Nanobody design against a DUF433 domain-containing protein

The target is a DUF433 domain-containing protein from a Dehalococcoidia bacterium.

Target sequence: MEKIVEDFIEIGPDGTAYLRGTDIAVADIIFVYNNSGGSFAAIARHFPELSEEQVDAAFLYFEENTAQVYRDLSNRY

Starting nanobody, numbered sequentially along the chain: QVQLQESGGGLVQPGGSLRLSCIASGRTSSIFGLGWFRQVPGKERTFVSGIDARDDSTYYVNSVKGRFTISRDRAKNTVYLQMNSLKPEDTAVYYCAANVRRTREGYWGQGTQVTVSS

Predicted starting complex, target first:
Amino acid sequence: MEKIVEDFIEIGPDGTAYLRGTDIAVADIIFVYNNSGGSFAAIARHFPELSEEQVDAAFLYFEENTAQVYRDLSNRY
Amino acid sequence: QVQLQESGGGLVQPGGSLRLSCIASGRTSSIFGLGWFRQVPGKERTFVSGIDARDDSTYYVNSVKGRFTISRDRAKNTVYLQMNSLKPEDTAVYYCAANVRRTREGYWGQGTQVTVSS
């Protein structure tokens, strides 16, 4: 689980957790998911460039790093 | 396997206060995140506040910082949102949400209406 997350997630200079190789934060995915009432389809529409594996990694990261993702949410939204 | 039930909504004048409650039941030991979201009709649900279930660290969207306080009573499996200095733009249905370990499933309550109007 941690190795899979490390393959997909990186911490930026500002301490924000990003999907590796993108400017999309884990918090952005969680925001869209929550903002849509729990819709994975909404994530796919908002971020069509992301693979299912990237989205899965974002959720696994959130489970393991809840404080960081909540901090990122409060800073960005 | 988690059920959430909100209460405490109502009608209040601008500048007033309300305290929302959310009681969690079922397999609550697996919850890692608890939060409050709100939805205005015709718009998408938005983040208001969250609490890390492991260390009780709290987080707020900028528009509510200093006015809202999230807290919880672990013994009662209840999370609270104390809402002070309420404004008309705070009018929404407020939802409690929980995220559970080892699943991508989120759990939501039925919502409680908060109306801030003169």

All structures and binding effects described here are computed predictions, and none has been measured.

The first candidate, L34I + R102H, ranks level with the starting design. It reshapes a hydrophobic side chain in CDR1 and removes most of a positive charge from CDR3. Neither design settles reliably onto the target, so there are no contacts to compare, and the start remains the working design.

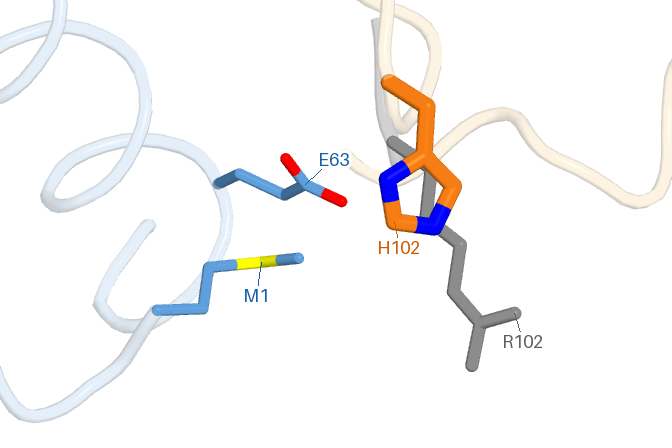
R102H beside target Met1 and Glu63, with the old side chain in gray, the new one in orange and target residues in blue. In every panel, a dashed line is a polar contact in that particular model; a bond that most other predictions lack is treated as absent in the text.

D52R + Y59R ranks lower. Long, positively charged side chains replace an acid and an aromatic ring in CDR2, but the binding mode remains uncertain and offers no explanation.

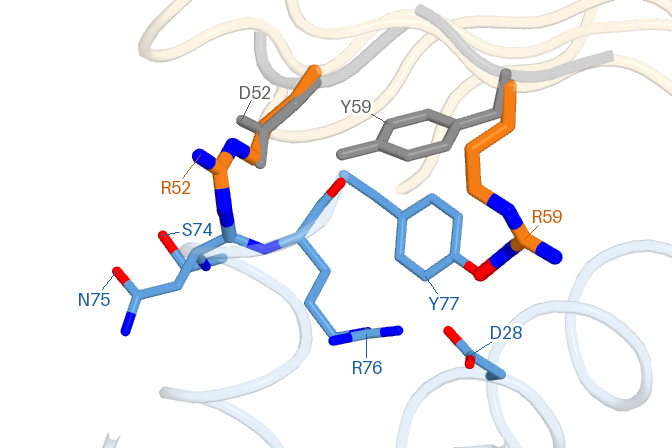
D52R + Y59R near target Asp28, Ser74 and Tyr77, with the old binder overlaid on the new pose.

G33A + R54K ranks far higher and becomes the working design. The nanobody now has a well-defined placement: its Ala33, in CDR1, grazes target Thr66 and Tyr70, while Lys54, in CDR2, hydrogen-bonds to the backbone of target Glu63. Alanine may steady a loop that glycine left flexible, although the two edits cannot be credited separately.

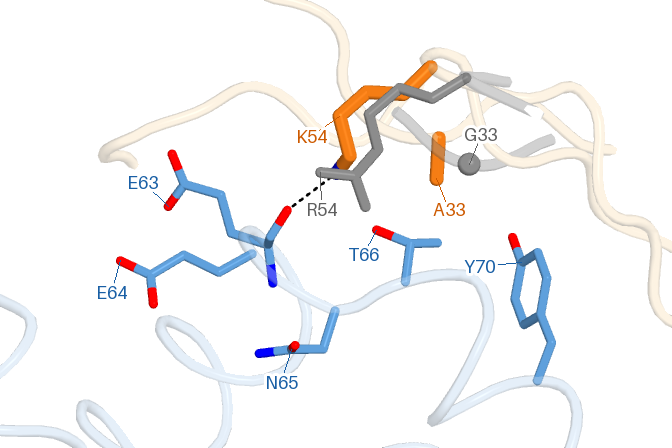
G33A + R54K with target Glu63, Thr66 and Tyr70.

With I51M + R104Y, the rank falls far lower. In CDR2, methionine merely brushes target Tyr70, as isoleucine did. In CDR3, Arg104 had packed on target Phe40 and formed a salt bridge with Asp56; the neutral tyrosine lies instead against target Phe59, Leu60 and Glu63. The nanobody shifts, gaining CDR1 contacts but losing backbone hydrogen bonds from framework Arg45 and Phe47 to target Gly37 and Asn34. These lost anchors plausibly outweigh the new packing.

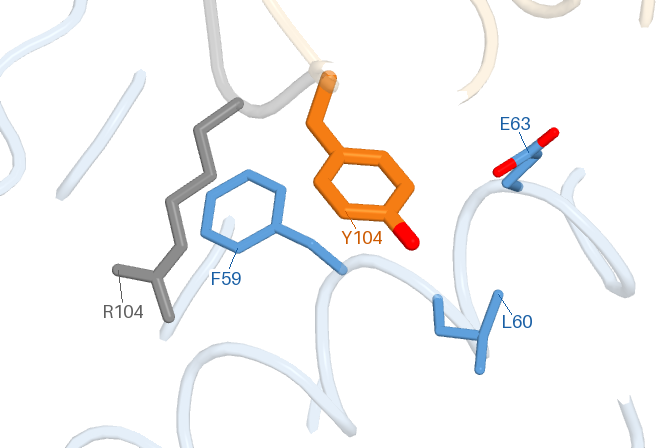
R104Y with target Phe59, Leu60 and Glu63, the old binder overlaid on the new pose.

L34F + R104I also ranks far lower. Binder position 34 stays at the fringe of target Tyr70. Ile104 packs on target Phe40 and Phe59 but cannot pair with Asp56, which suggests that hydrophobic contact alone is insufficient in this partly acidic patch.

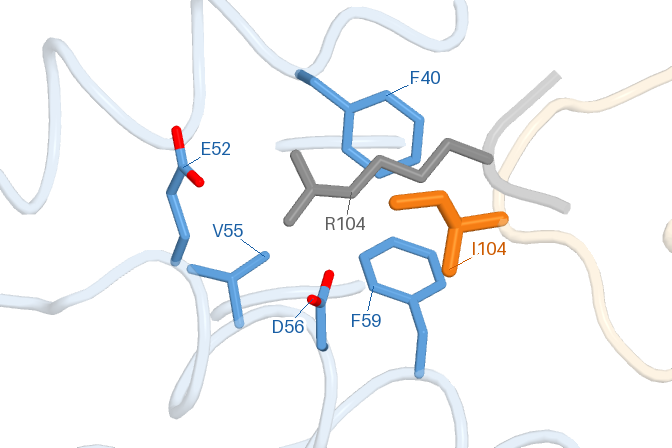
R104I with target Phe40, Asp56 and Phe59.

The D52H + R104M candidate ranks far below the working design. Binder Asp52 had packed on target Thr66 and hydrogen-bonded to the backbone of Ala67, and methionine lacks the charge for the Asp56 salt bridge. With both polar residues replaced, the complex can no longer be modelled with confidence.

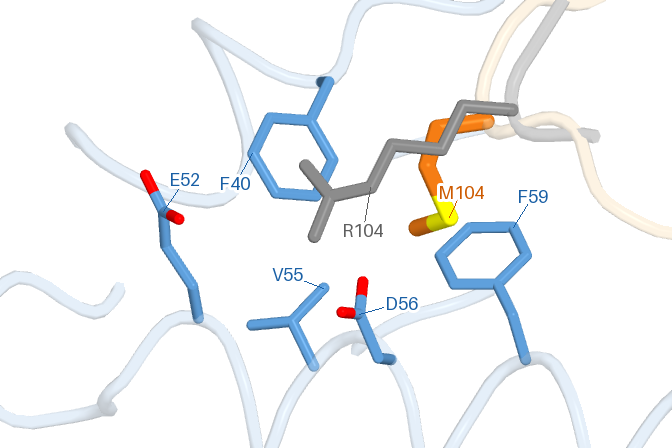
R104M with target Phe40, Asp56 and Phe59.

T58S + G106L ranks far higher, and both edits are carried forward. In CDR2, serine is as marginal to target Tyr70 as threonine was. In CDR3, Leu106 packs on target Tyr33, which glycine scarcely reached. That tyrosine also exchanges a hydrogen bond with binder Asn99 for one with the backbone of Arg104. Covering an aromatic ring with leucine is the likelier source of the gain, though neither edit is tested alone.

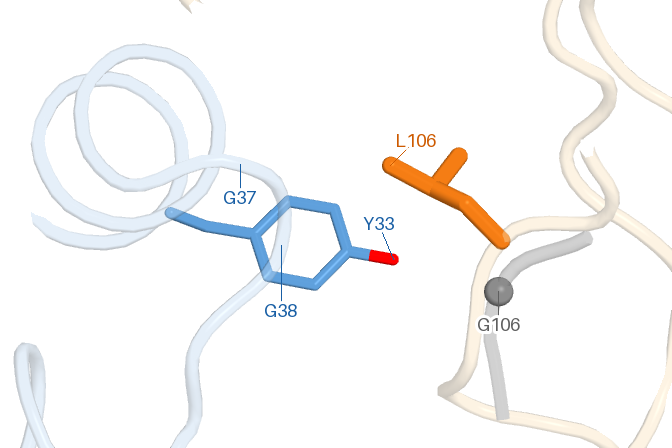
G106L with target Tyr33, Gly37 and Gly38.

Trimming two side chains with I51A + L106A gives a lower rank. Binder position 51 still only skims target Tyr70, but Ala106 is too short to retain the packing on target Tyr33. Binder Asn99 regains its hydrogen bond to that tyrosine, while Arg101 loses a salt bridge with target Glu64. The result is consistent with a useful role for the bulk of leucine.

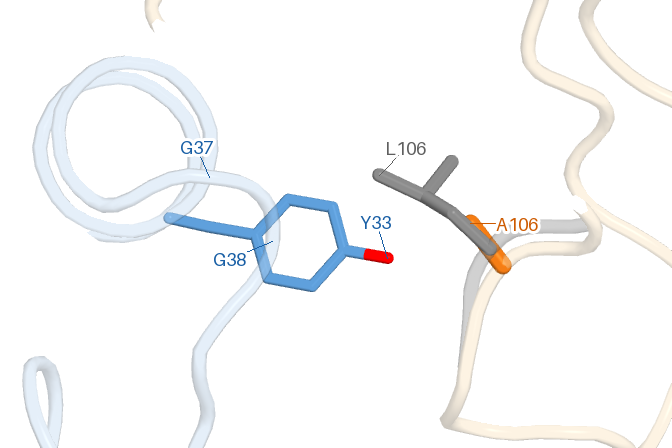
L106A with target Tyr33, Gly37 and Gly38.

N99F + R104Y ranks far lower. In CDR3, Phe99 turns slight contact with target Tyr33 and Phe62 into real packing. Tyr104 keeps the backbone bond to target Tyr33 and hydrogen-bonds to Glu63, but gives up Phe40 and the Asp56 salt bridge. Binder Phe47, Arg101 and Arg102 lose polar contacts too, so the added aromatic surface appears to be a poor exchange.

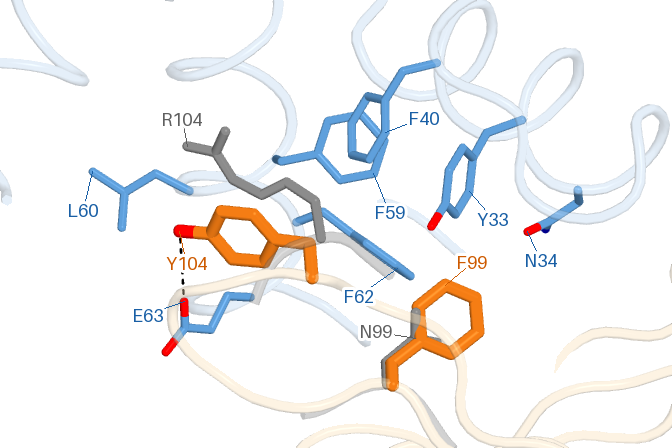
N99F + R104Y with target Tyr33, Phe59, Phe62 and Glu63.

For G50F + L106T the rank is far lower, and the placement becomes unreliable. Binder Gly50, in CDR2, lay just within reach of target Tyr70, where a large ring may not fit. Threonine also offers target Tyr33 less hydrophobic surface than leucine, so either edit could be responsible.

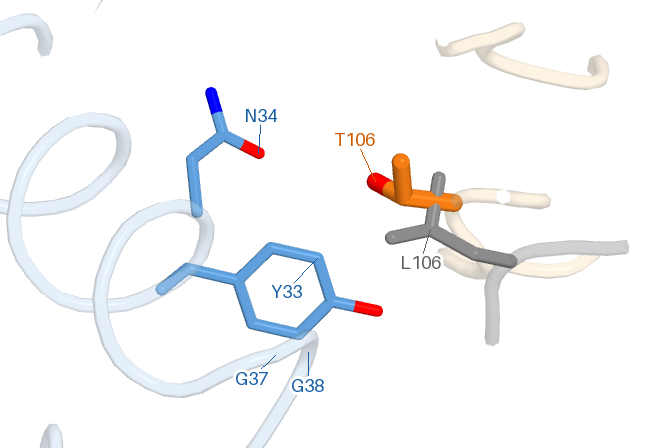
L106T with target Tyr33, Asn34 and Gly37.

K54D + N99S leaves the rank essentially unchanged, and the working design is retained. By this stage binder Lys54 only brushes target Glu63 and Glu64, and Asn99 only brushes target Tyr33 and Phe62. Neither replacement holds a lasting contact, and binder Arg101 loses its salt bridge with target Glu63. Both edited positions seem peripheral, given that even a charge reversal is tolerated.

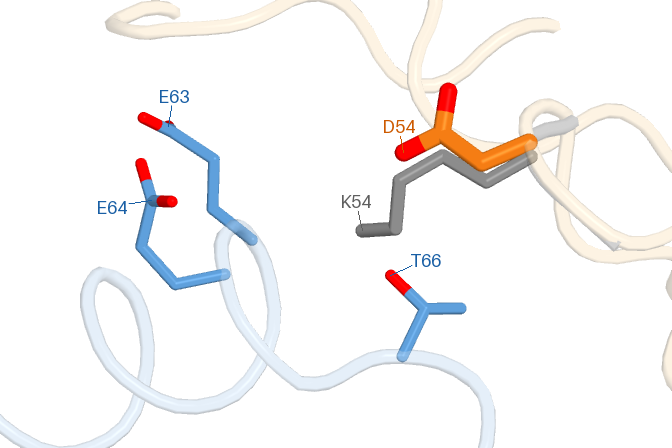
K54D with target Glu63, Glu64 and Thr66.

D52N + L106T ranks far lower. Binder Asn52 still packs on target Thr66, but hydrogen-bonds to it in place of the Ala67 backbone. Thr106 hydrogen-bonds to target Tyr33 instead of packing on it, and binder Arg104 loses its backbone bond there. The new hydrogen bonds apparently do not compensate for the original arrangement.

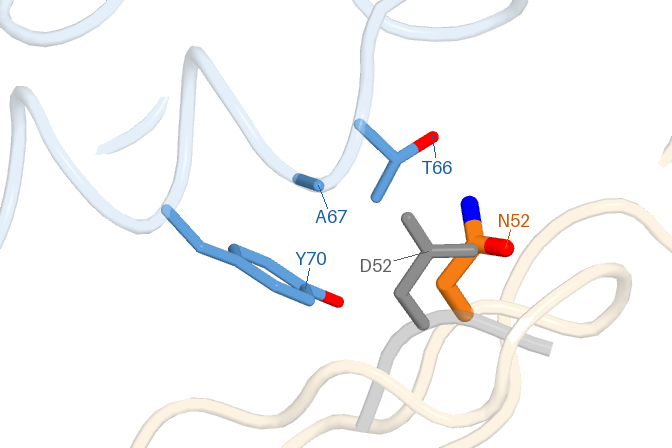
D52N with target Thr66, Ala67 and Tyr70.

I51Y + Y59N likewise ranks far lower. Even tyrosine at binder position 51 makes little contact with target Tyr70. Binder Tyr59 had spread across target Tyr70, Leu73 and Ser74; asparagine keeps some packing and hydrogen-bonds to Ser74 and the Tyr70 backbone. A broad ring may suit this helical face better, although Tyr51 could instead be straining the nanobody itself.

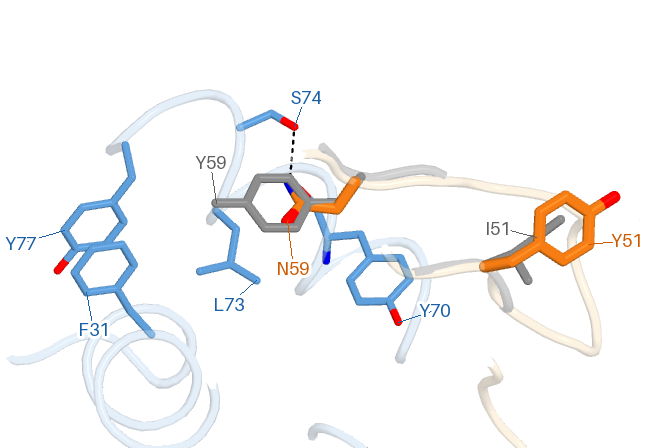
I51Y + Y59N with target Tyr70, Leu73 and Ser74.

The candidate carrying G50P + R104K ranks far lower. Binder Pro50 packs on target Tyr70, and Lys104 reproduces the contacts of arginine, including the Asp56 salt bridge. The losses lie in the framework, where Thr46, Phe47 and Asn62 give up contacts with target Asn35, Asn34 and Tyr77, respectively. Proline may distort the neighbouring strand, but a cost from lysine cannot be excluded.

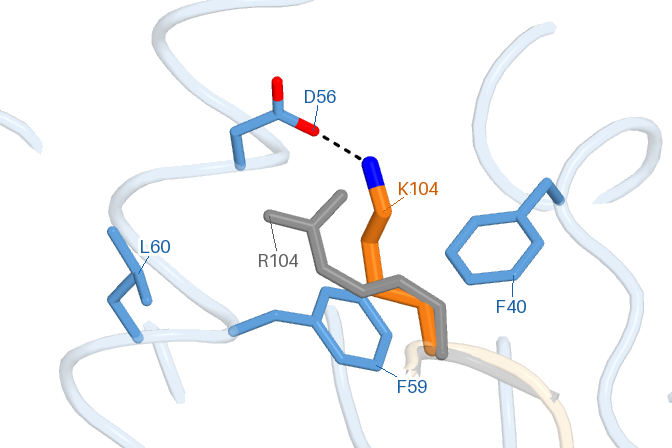
R104K with target Phe40, Asp56 and Phe59.

A33D + D52I ranks far lower. Binder Asp33 packs on and hydrogen-bonds to target Tyr70, while Ile52 extends its packing from target Thr66 to Ala67 and Tyr70. Isoleucine cannot make the side-chain hydrogen bond to the Ala67 backbone, however, and binder Ser57 loses its packing there. That loss, or partial burial of the new charge, may account for the drop.

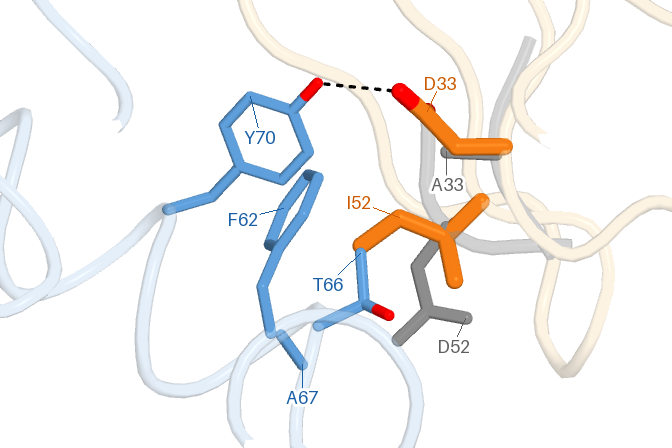
A33D + D52I with target Thr66, Ala67 and Tyr70.

With D52I + L106Y, the design again ranks far lower. Binder Ile52 makes the same exchange of a hydrogen bond for packing. Tyr106 still packs on target Tyr33 and adds a hydrogen bond to Asn34, while binder Arg101 loses its bridge to target Glu64. The recurrence points toward Asp52 being important, without clearing the tyrosine.

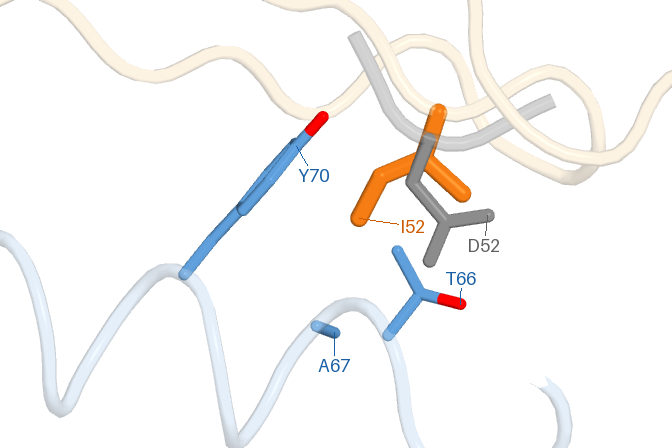
D52I with target Thr66, Ala67 and Tyr70.

The best design overall carries G33A + R54K + T58S + G106L. It ranks far higher than the start and has a confidently predicted interface.

Final sequence: QVQLQESGGGLVQPGGSLRLSCIASGRTSSIFALGWFRQVPGKERTFVSGIDAKDDSSYYVNSVKGRFTISRDRAKNTVYLQMNSLKPEDTAVYYCAANVRRTRELYWGQGTQVTVSS

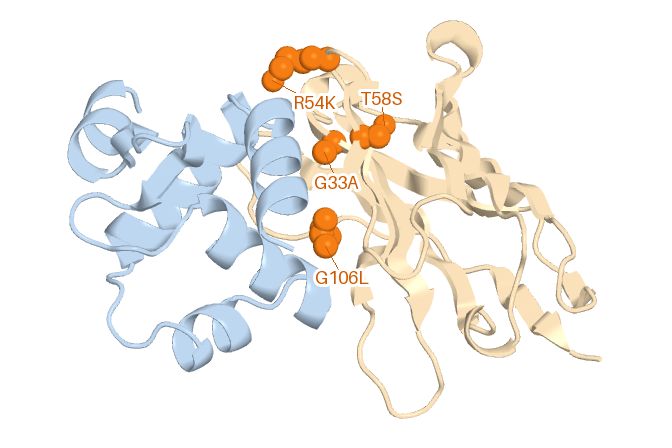
The final complex, with the target in pale blue, the binder in pale orange and side chains that differ from the start as orange spheres.

Against this largely helical surface, the predictions favor a CDR3 that combines positive charge with hydrophobic packing. Binder Arg104 pairs with target Asp56 while lying on Phe40 and Phe59, binder Arg101 pairs with target Glu63 and Glu64, and binder Leu106 covers target Tyr33. In CDR2 they favor aspartate at position 52, bonded to the target Ala67 backbone, and tyrosine at 59, across target Tyr70, Leu73 and Ser74. Small residues appear to suit binder positions 33 and 50, whereas 54 and 99 show some latitude. The framework also carries the interface, notably through backbone bonds from Arg45 and Phe47 to target Gly37 and Asn34.

Because every edit is tested in a pair, these preferences are inferences. The predictions weigh against replacing binder Arg104 or Asp52, putting phenylalanine or proline at position 50, making Leu106 smaller or more polar, and adding local contacts at the expense of the framework's hold on the target.